# Nanobody replacements against a bacterial adenylyltransferase

The target is a probable nicotinate-nucleotide adenylyltransferase from Pseudomonadota. The site combines its N-terminal stretch with an arginine-rich region of helices and loops. All structures and binding changes here are a model's predictions, not observations.

Target sequence: MTGSFDLPWSDPRLRIPHAEPGNRIGLFGGSFNPPHSGHRLVAEVALKRLGLNQVWWMVTPGNPLKDHANLAPLSERLDEVARYADHPAMRVTALEARFASSYSARTIDRLIRLRPRLTFVWIMGADNLAGFHRWQDWRGIMQRLPVAIVDRPGATLSPLSAPAAHSFAAARVDEACAASLASRAPPAWTFLHTPLDSTSSTALRDRPGRENPRRSATMP

Starting nanobody: QVQLQESGGGSVQAGGSLTLSCAASGYTFKDYSNGWFRQAPGKENEGVAAIGGEDGIATYADSVKGRFTISRDNAKDTVYLRMNSLKPEDTAIYYCASLSLYPDEDDDDIYWGQGTQVTVSS

The two are predicted to dock like this:
Amino acid sequence: MTGSFDLPWSDPRLRIPHAEPGNRIGLFGGSFNPPHSGHRLVAEVALKRLGLNQVWWMVTPGNPLKDHANLAPLSERLDEVARYADHPAMRVTALEARFASSYSARTIDRLIRLRPRLTFVWIMGADNLAGFHRWQDWRGIMQRLPVAIVDRPGATLSPLSAPAAHSFAAARVDEACAASLASRAPPAWTFLHTPLDSTSSTALRDRPGRENPRRSATMP
Amino acid sequence: QVQLQESGGGSVQAGGSLTLSCAASGYTFKDYSNGWFRQAPGKENEGVAAIGGEDGIATYADSVKGRFTISRDNAKDTVYLRMNSLKPEDTAIYYCASLSLYPDEDDDDIYWGQGTQVTVSS
């Protein structure tokens, strides 16, 4: 809690999750507002295809300058994520709230310094890749750890045309080599194709709580 | 090692003011967030005010907004809680706390003071 009371300071979800030395950890950051089965698909695909020991669902506290009007309280989002992250290799954490970090690259720097015996991979859904170049210090993320992008229902093929994909084209790892991604020196990234059959066809298309994604799609 | 020592508690009439101080040692302010918590008789510990170690941003519990101010003096390694317009329901033991932004692998990352009593008479 970076000077706020979104969670009690004693809440164990503010701690860095436990992992054994040598573990390969996927960092799956998002607002999860609300979480859904598409997020679970991204986490599961990454866990299996990259050979990870754990995936950490990193629930962001939000950006007060950009997100606060439509963002459910952090504790509620953490509780909801826990229902989707009920796998033994999945952890739910709000450690970004602890680090007083307004952007992911700073959180990643701290994790690498604090847990030098862990190996980290950044995980995102393909829908986030198109706007990834607008994230603060996004190039720094690419330089600090390997990145896995997971395709999912509703994503378009345009994610591979994204500015971030073009800027780091030489660092792309063939999907057939995805199991080696975590051990590669950054920059390194891969795009994981999935069967695009619906994981929750009607419910995903009719998500409550978003009136019109196109009207609210301005990225910070 | 981080050590926290509160002072400035006492008794005051409703509407009065007090300033609590928390002297800290063994850490660099930018590496910690600092806060004040309180525990009234028969109640759970609750957050009152906090100030971020790196960004210096203060936040407050709704019950104290506009009445309480948290601040830091980096030269003295001291955190303050200025309490104005005190009410009987502010009566509690007040604890200073620090939250490490860079926790050691095996340690608790929250450090607590011993507490100071604030009593507000109607």

Numbering runs sequentially along each chain. Every replacement is in the nanobody, and each step is compared with the working design, the best so far.

## L99N, D109W and I110H

How do these CDR3 replacements fare? The calculation strongly disfavors them and finds no reliable pose. Originally, L99 and I110 lie against target W9, while D109 pairs with target R15 and R98. Losing both hydrophobic cover and charge pairing may be responsible.

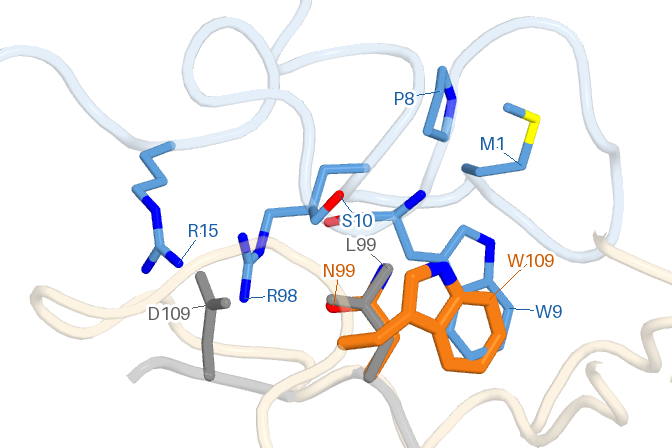
D109W and L99N overlaid on the earlier pose near target W9, R15 and R98, with old side chains gray, new ones orange and target residues blue. Dashes in these pictures mark polar contacts in a single prediction; only those that persist from model to model count as bonds in the text.

## E54D and I57S

What about two CDR2 replacements? They are strongly favored and enter the working design. D54 keeps the salt bridges to target R106 and R110 and adds hydrogen bonds to target F99 and S101. The shorter acid may let the loop sit closer, although position 57, without steady contact before or after, could also contribute.

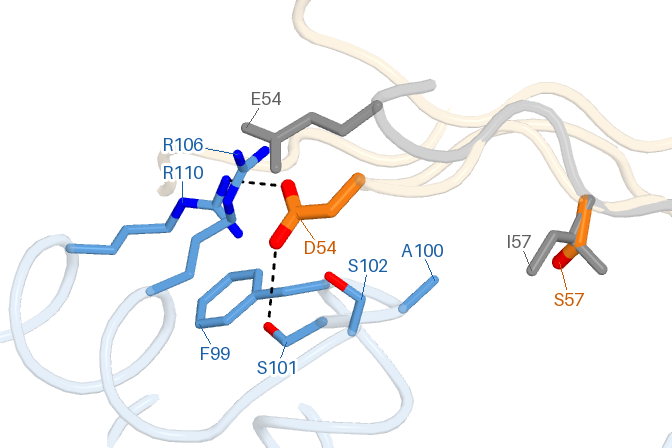
E54D and I57S near target F99, S101, R106 and R110, with the old nanobody overlaid on the new pose.

## N34T, A58T and L99K

What happens with a replacement in each CDR? The set is strongly disfavored, and its placement is uncertain. N34 only grazes target W9 and A58 has no lasting contact, whereas L99 rests against target W9 and R98. None can be blamed individually.

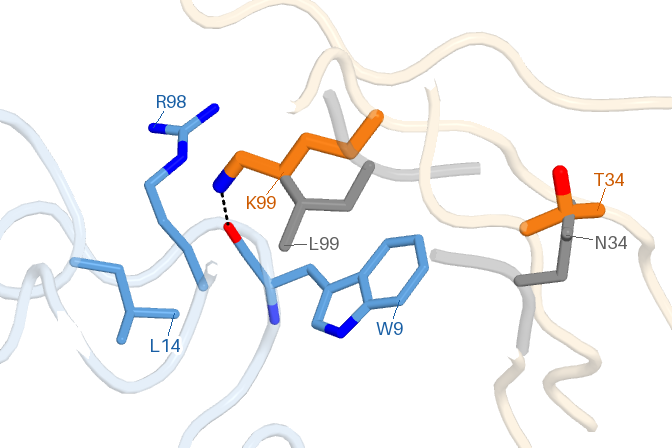
L99K and N34T near target W9, L14 and R98.

## N34Y, P103Y and E105Y

Does the site suit three tyrosines? The calculation strongly disfavors them, offering no dependable pose. In CDR3, P103 nestles among target I16, R98, F99 and L114, and E105 pairs with target R115. The rings may crowd the interface, and that charge pair is removed.

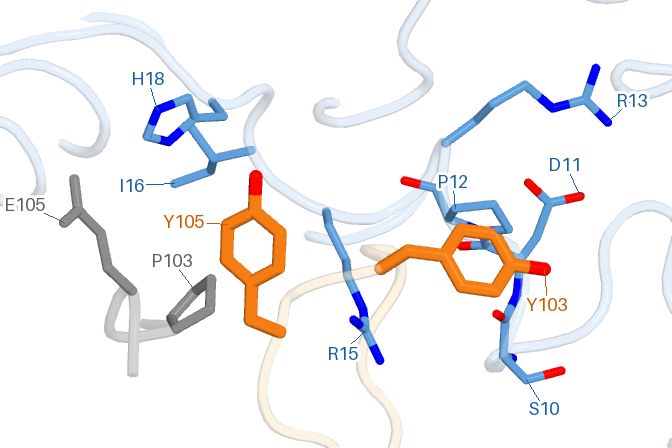
P103Y and E105Y overlaid on the earlier pose near target R13, R15 and I16.

## L99K and P103G

How does this CDR3 pair do? It is strongly disfavored, with no trustworthy pose. Both original residues touch target R98, so altering them together may unsettle the loop.

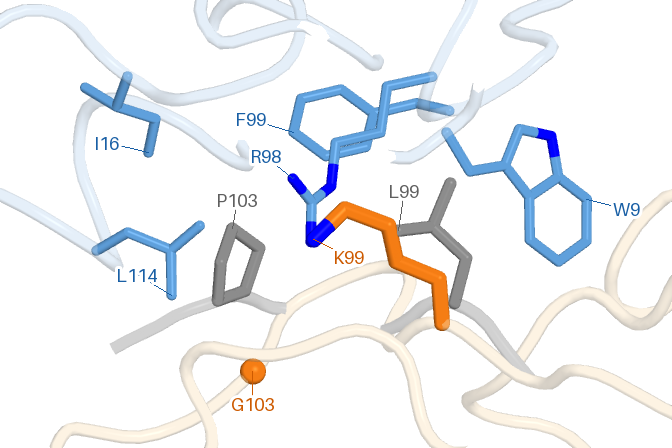
P103G and L99K overlaid on the earlier pose near target W9, I16 and R98.

## L99K, P103G and I110V

Does adding I110V change the answer? The calculation again strongly disfavors the set and cannot place it reliably. Shortening I110, which lies against target W9, brings no rescue.

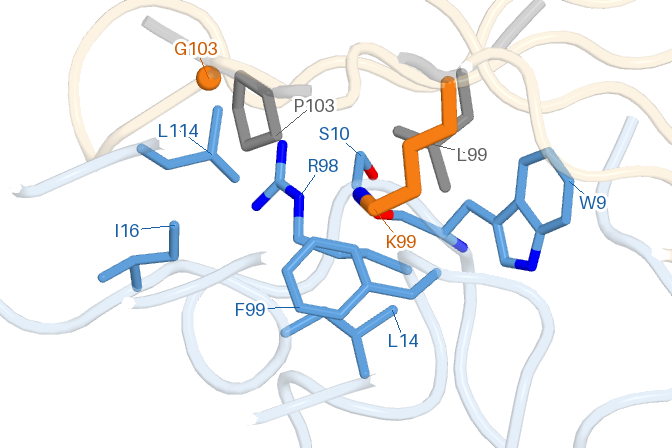
P103G and L99K near target W9, I16, R98 and F99.

## P103G, D107N and D109N

What if P103G accompanies two acid-to-amide replacements in CDR3? This set is favored and carried forward. The pose shifts, and G103 forms a backbone hydrogen bond with target I16. Unlike proline, glycine has a backbone NH and bends freely, which may help.

N107 just brushes target R98. N109 gives up the salt bridge to that arginine, while nanobody D108 gains one to target R15. D54 loses its bonds to target F99 and S101.

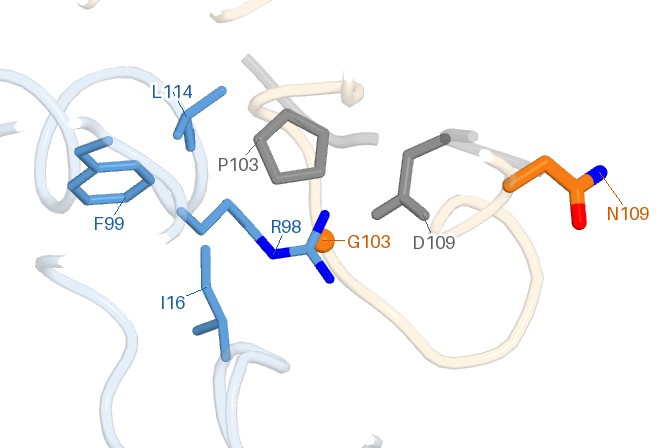
P103G and D109N near target I16, R98, F99 and L114.

## S57T, L99I and N107D

How do three conservative-looking replacements compare? They are strongly disfavored by the calculation. I99 still meets target W9 and R98, T57 in CDR2 still skims target A100, and D107 loses only a faint contact. The contacts do not explain so large a drop.

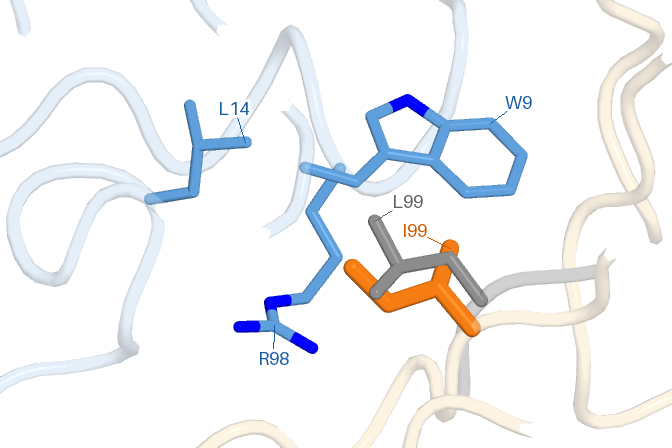
L99I near target W9, L14 and R98.

## G35R and A50W

What do larger side chains in CDR1 and CDR2 bring? The calculation strongly disfavors them. R35 presses against target W9 and bonds to the target backbone, while W50 leaves target F5 for P64, L65 and A100.

The pose moves: nanobody F37 and A97 lose target W9, and nanobody S100 loses its hydrogen bond to target R98. The bulk seems to displace better contacts than it creates.

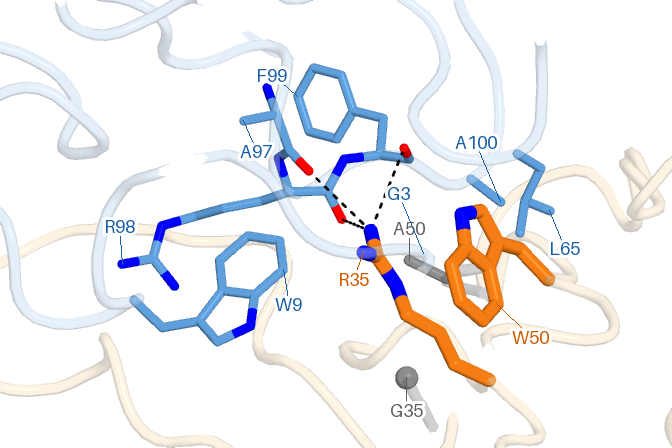
A50W and G35R near target W9, L65, R98 and A100.

## I51V, L99R and D108T

How does this CDR2 and CDR3 combination fare? It is strongly disfavored and yields no credible pose. I51 has only a marginal contact, but D108T removes the salt bridge to target R15, and L99R puts a bulky positive group near target R98. Either could hurt.

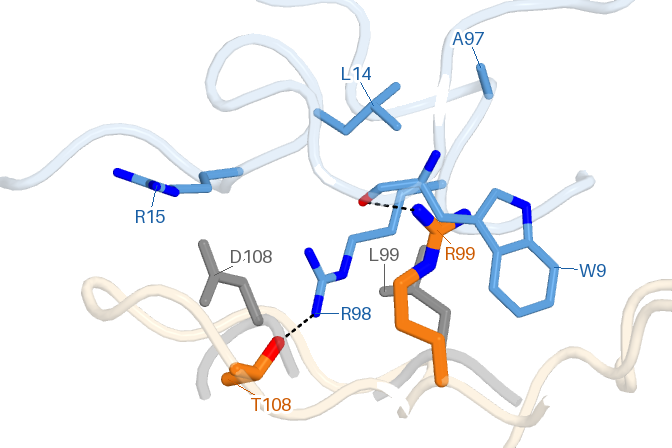
L99R and D108T near target W9, R15 and R98.

## S33V, G52S and L99K

What does L99K do with these partners? The calculation favors the set, which joins the working design. In CDR1, V33 trades a hydrogen bond to target R98 for hydrophobic contact with target W9. In CDR2, S52 adds a hydroxyl that bonds to the backbone of target A100.

K99 keeps leucine's contacts with target W9 and R98, despite bringing like charges close. Its earlier appearances were all disfavored, so lysine seems tolerated in this setting and may not itself help.

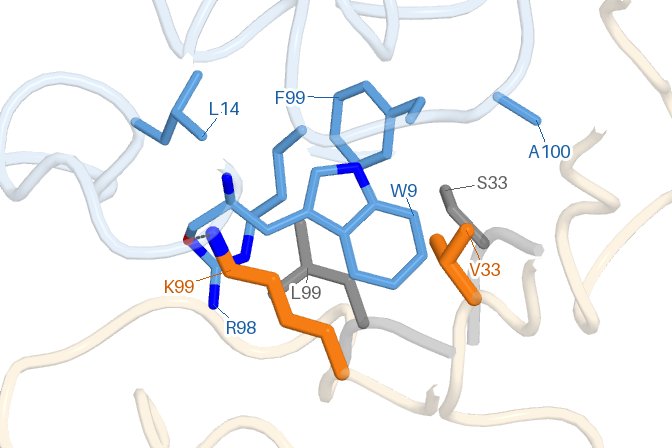
L99K and S33V near target W9, R98 and F99.

## D54R, L101P and G103A

What follows from one charge reversal and two CDR3 replacements? They are strongly disfavored, leaving the pose unresolved. D54 pairs with target R110 and R113, which would probably repel arginine. Stiffening CDR3 may also disturb L101 against target F99 and the bond from G103 to target I16.

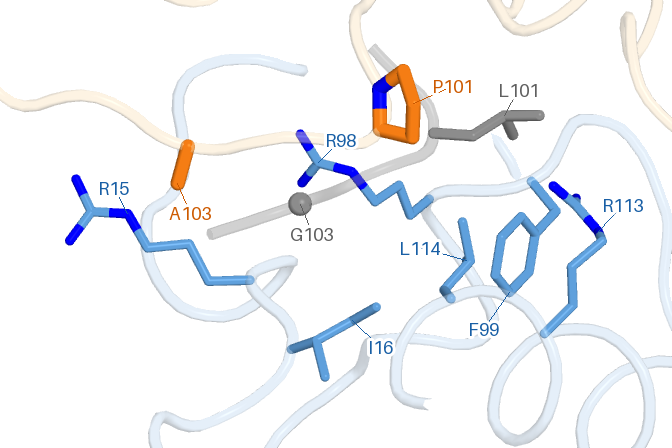
G103A and L101P overlaid on the earlier pose near target I16, F99 and L114.

## D55Y and T59I

How does a more hydrophobic CDR2 do? It is disfavored by the calculation. Y55 touches target R106 and R110 but cannot replace aspartate's salt bridges, and nanobody S52 loses its hydrogen bond. The added reach of I59 to target G3, S4 and F5 apparently does not compensate.

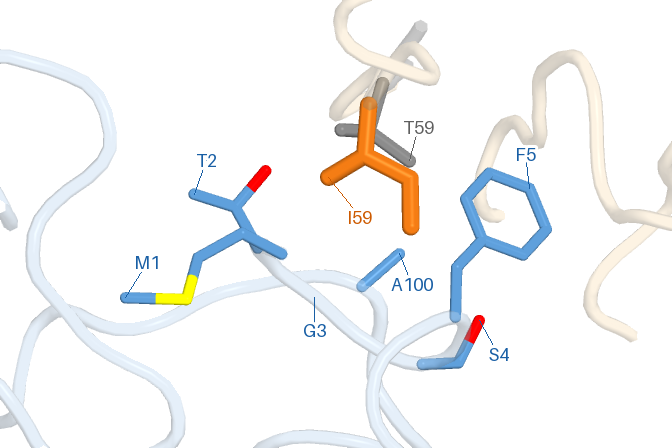
T59I near target G3, S4, F5 and A100.

## S98T and Y102V

Do these CDR3 replacements matter? The calculation is indifferent, so the working design stays. T98, like serine, only grazes target W9. V102 loses target L114 but keeps the backbone hydrogen bond to target R115, suggesting that the ring is dispensable here.

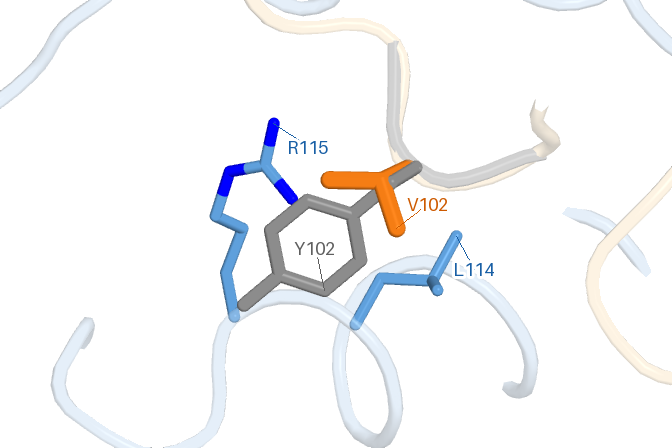
Y102V near target L114 and R115.

## Y102A, D108S and I110L

What about two smaller side chains and an isomer in CDR3? The calculation disfavors them. A102 keeps the same bond as V102, and L110 preserves contact with target W9 and S10. S108 loses salt bridges to target R15 and R98, making it the likeliest cause.

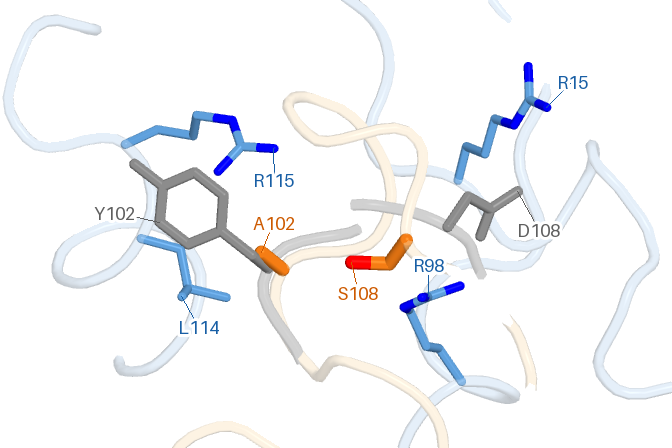
Y102A and D108S near target R15, R98, L114 and R115.

## What this target wants

The best design carries S33V, G52S, E54D, I57S, L99K, P103G, D107N and D109N. The calculation strongly favors it over the start and models its interface confidently.

Final nanobody: QVQLQESGGGSVQAGGSLTLSCAASGYTFKDYVNGWFRQAPGKENEGVAAISGDDGSATYADSVKGRFTISRDNAKDTVYLRMNSLKPEDTAIYYCASKSLYGDEDNDNIYWGQGTQVTVSS

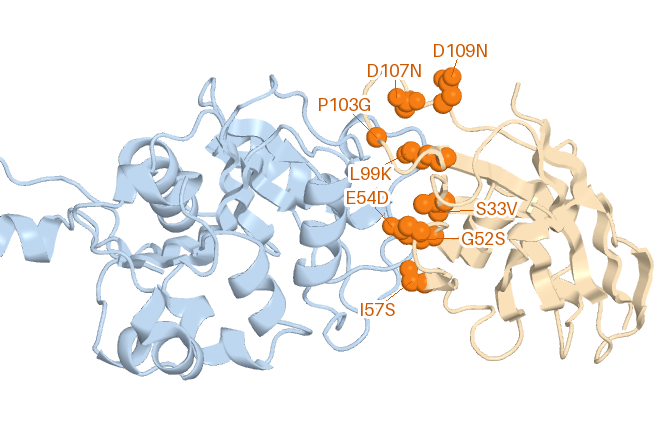
The final complex, with the target pale blue, the nanobody pale orange and changed side chains as orange spheres.

The predictions favor hydrophobic cover around target F5 and W9, supplied by nanobody V33, F37, A50, A97, I110 and the stem of K99. They favor acids at nanobody positions 54 and 55, facing target R106, R110 and R113, and at 108, facing target R15 and R98. Nanobody S52 and S57 bond to the target backbone, and CDR3 holds on through backbone bonds at 100, 102 and a flexible G103.

Most replacements are tested in groups, so individual roles remain inferences. The predictions argue against adding bulk at nanobody positions 35 and 50 together, removing the paired acids, or assuming that a replacement at 99 behaves alike in every setting.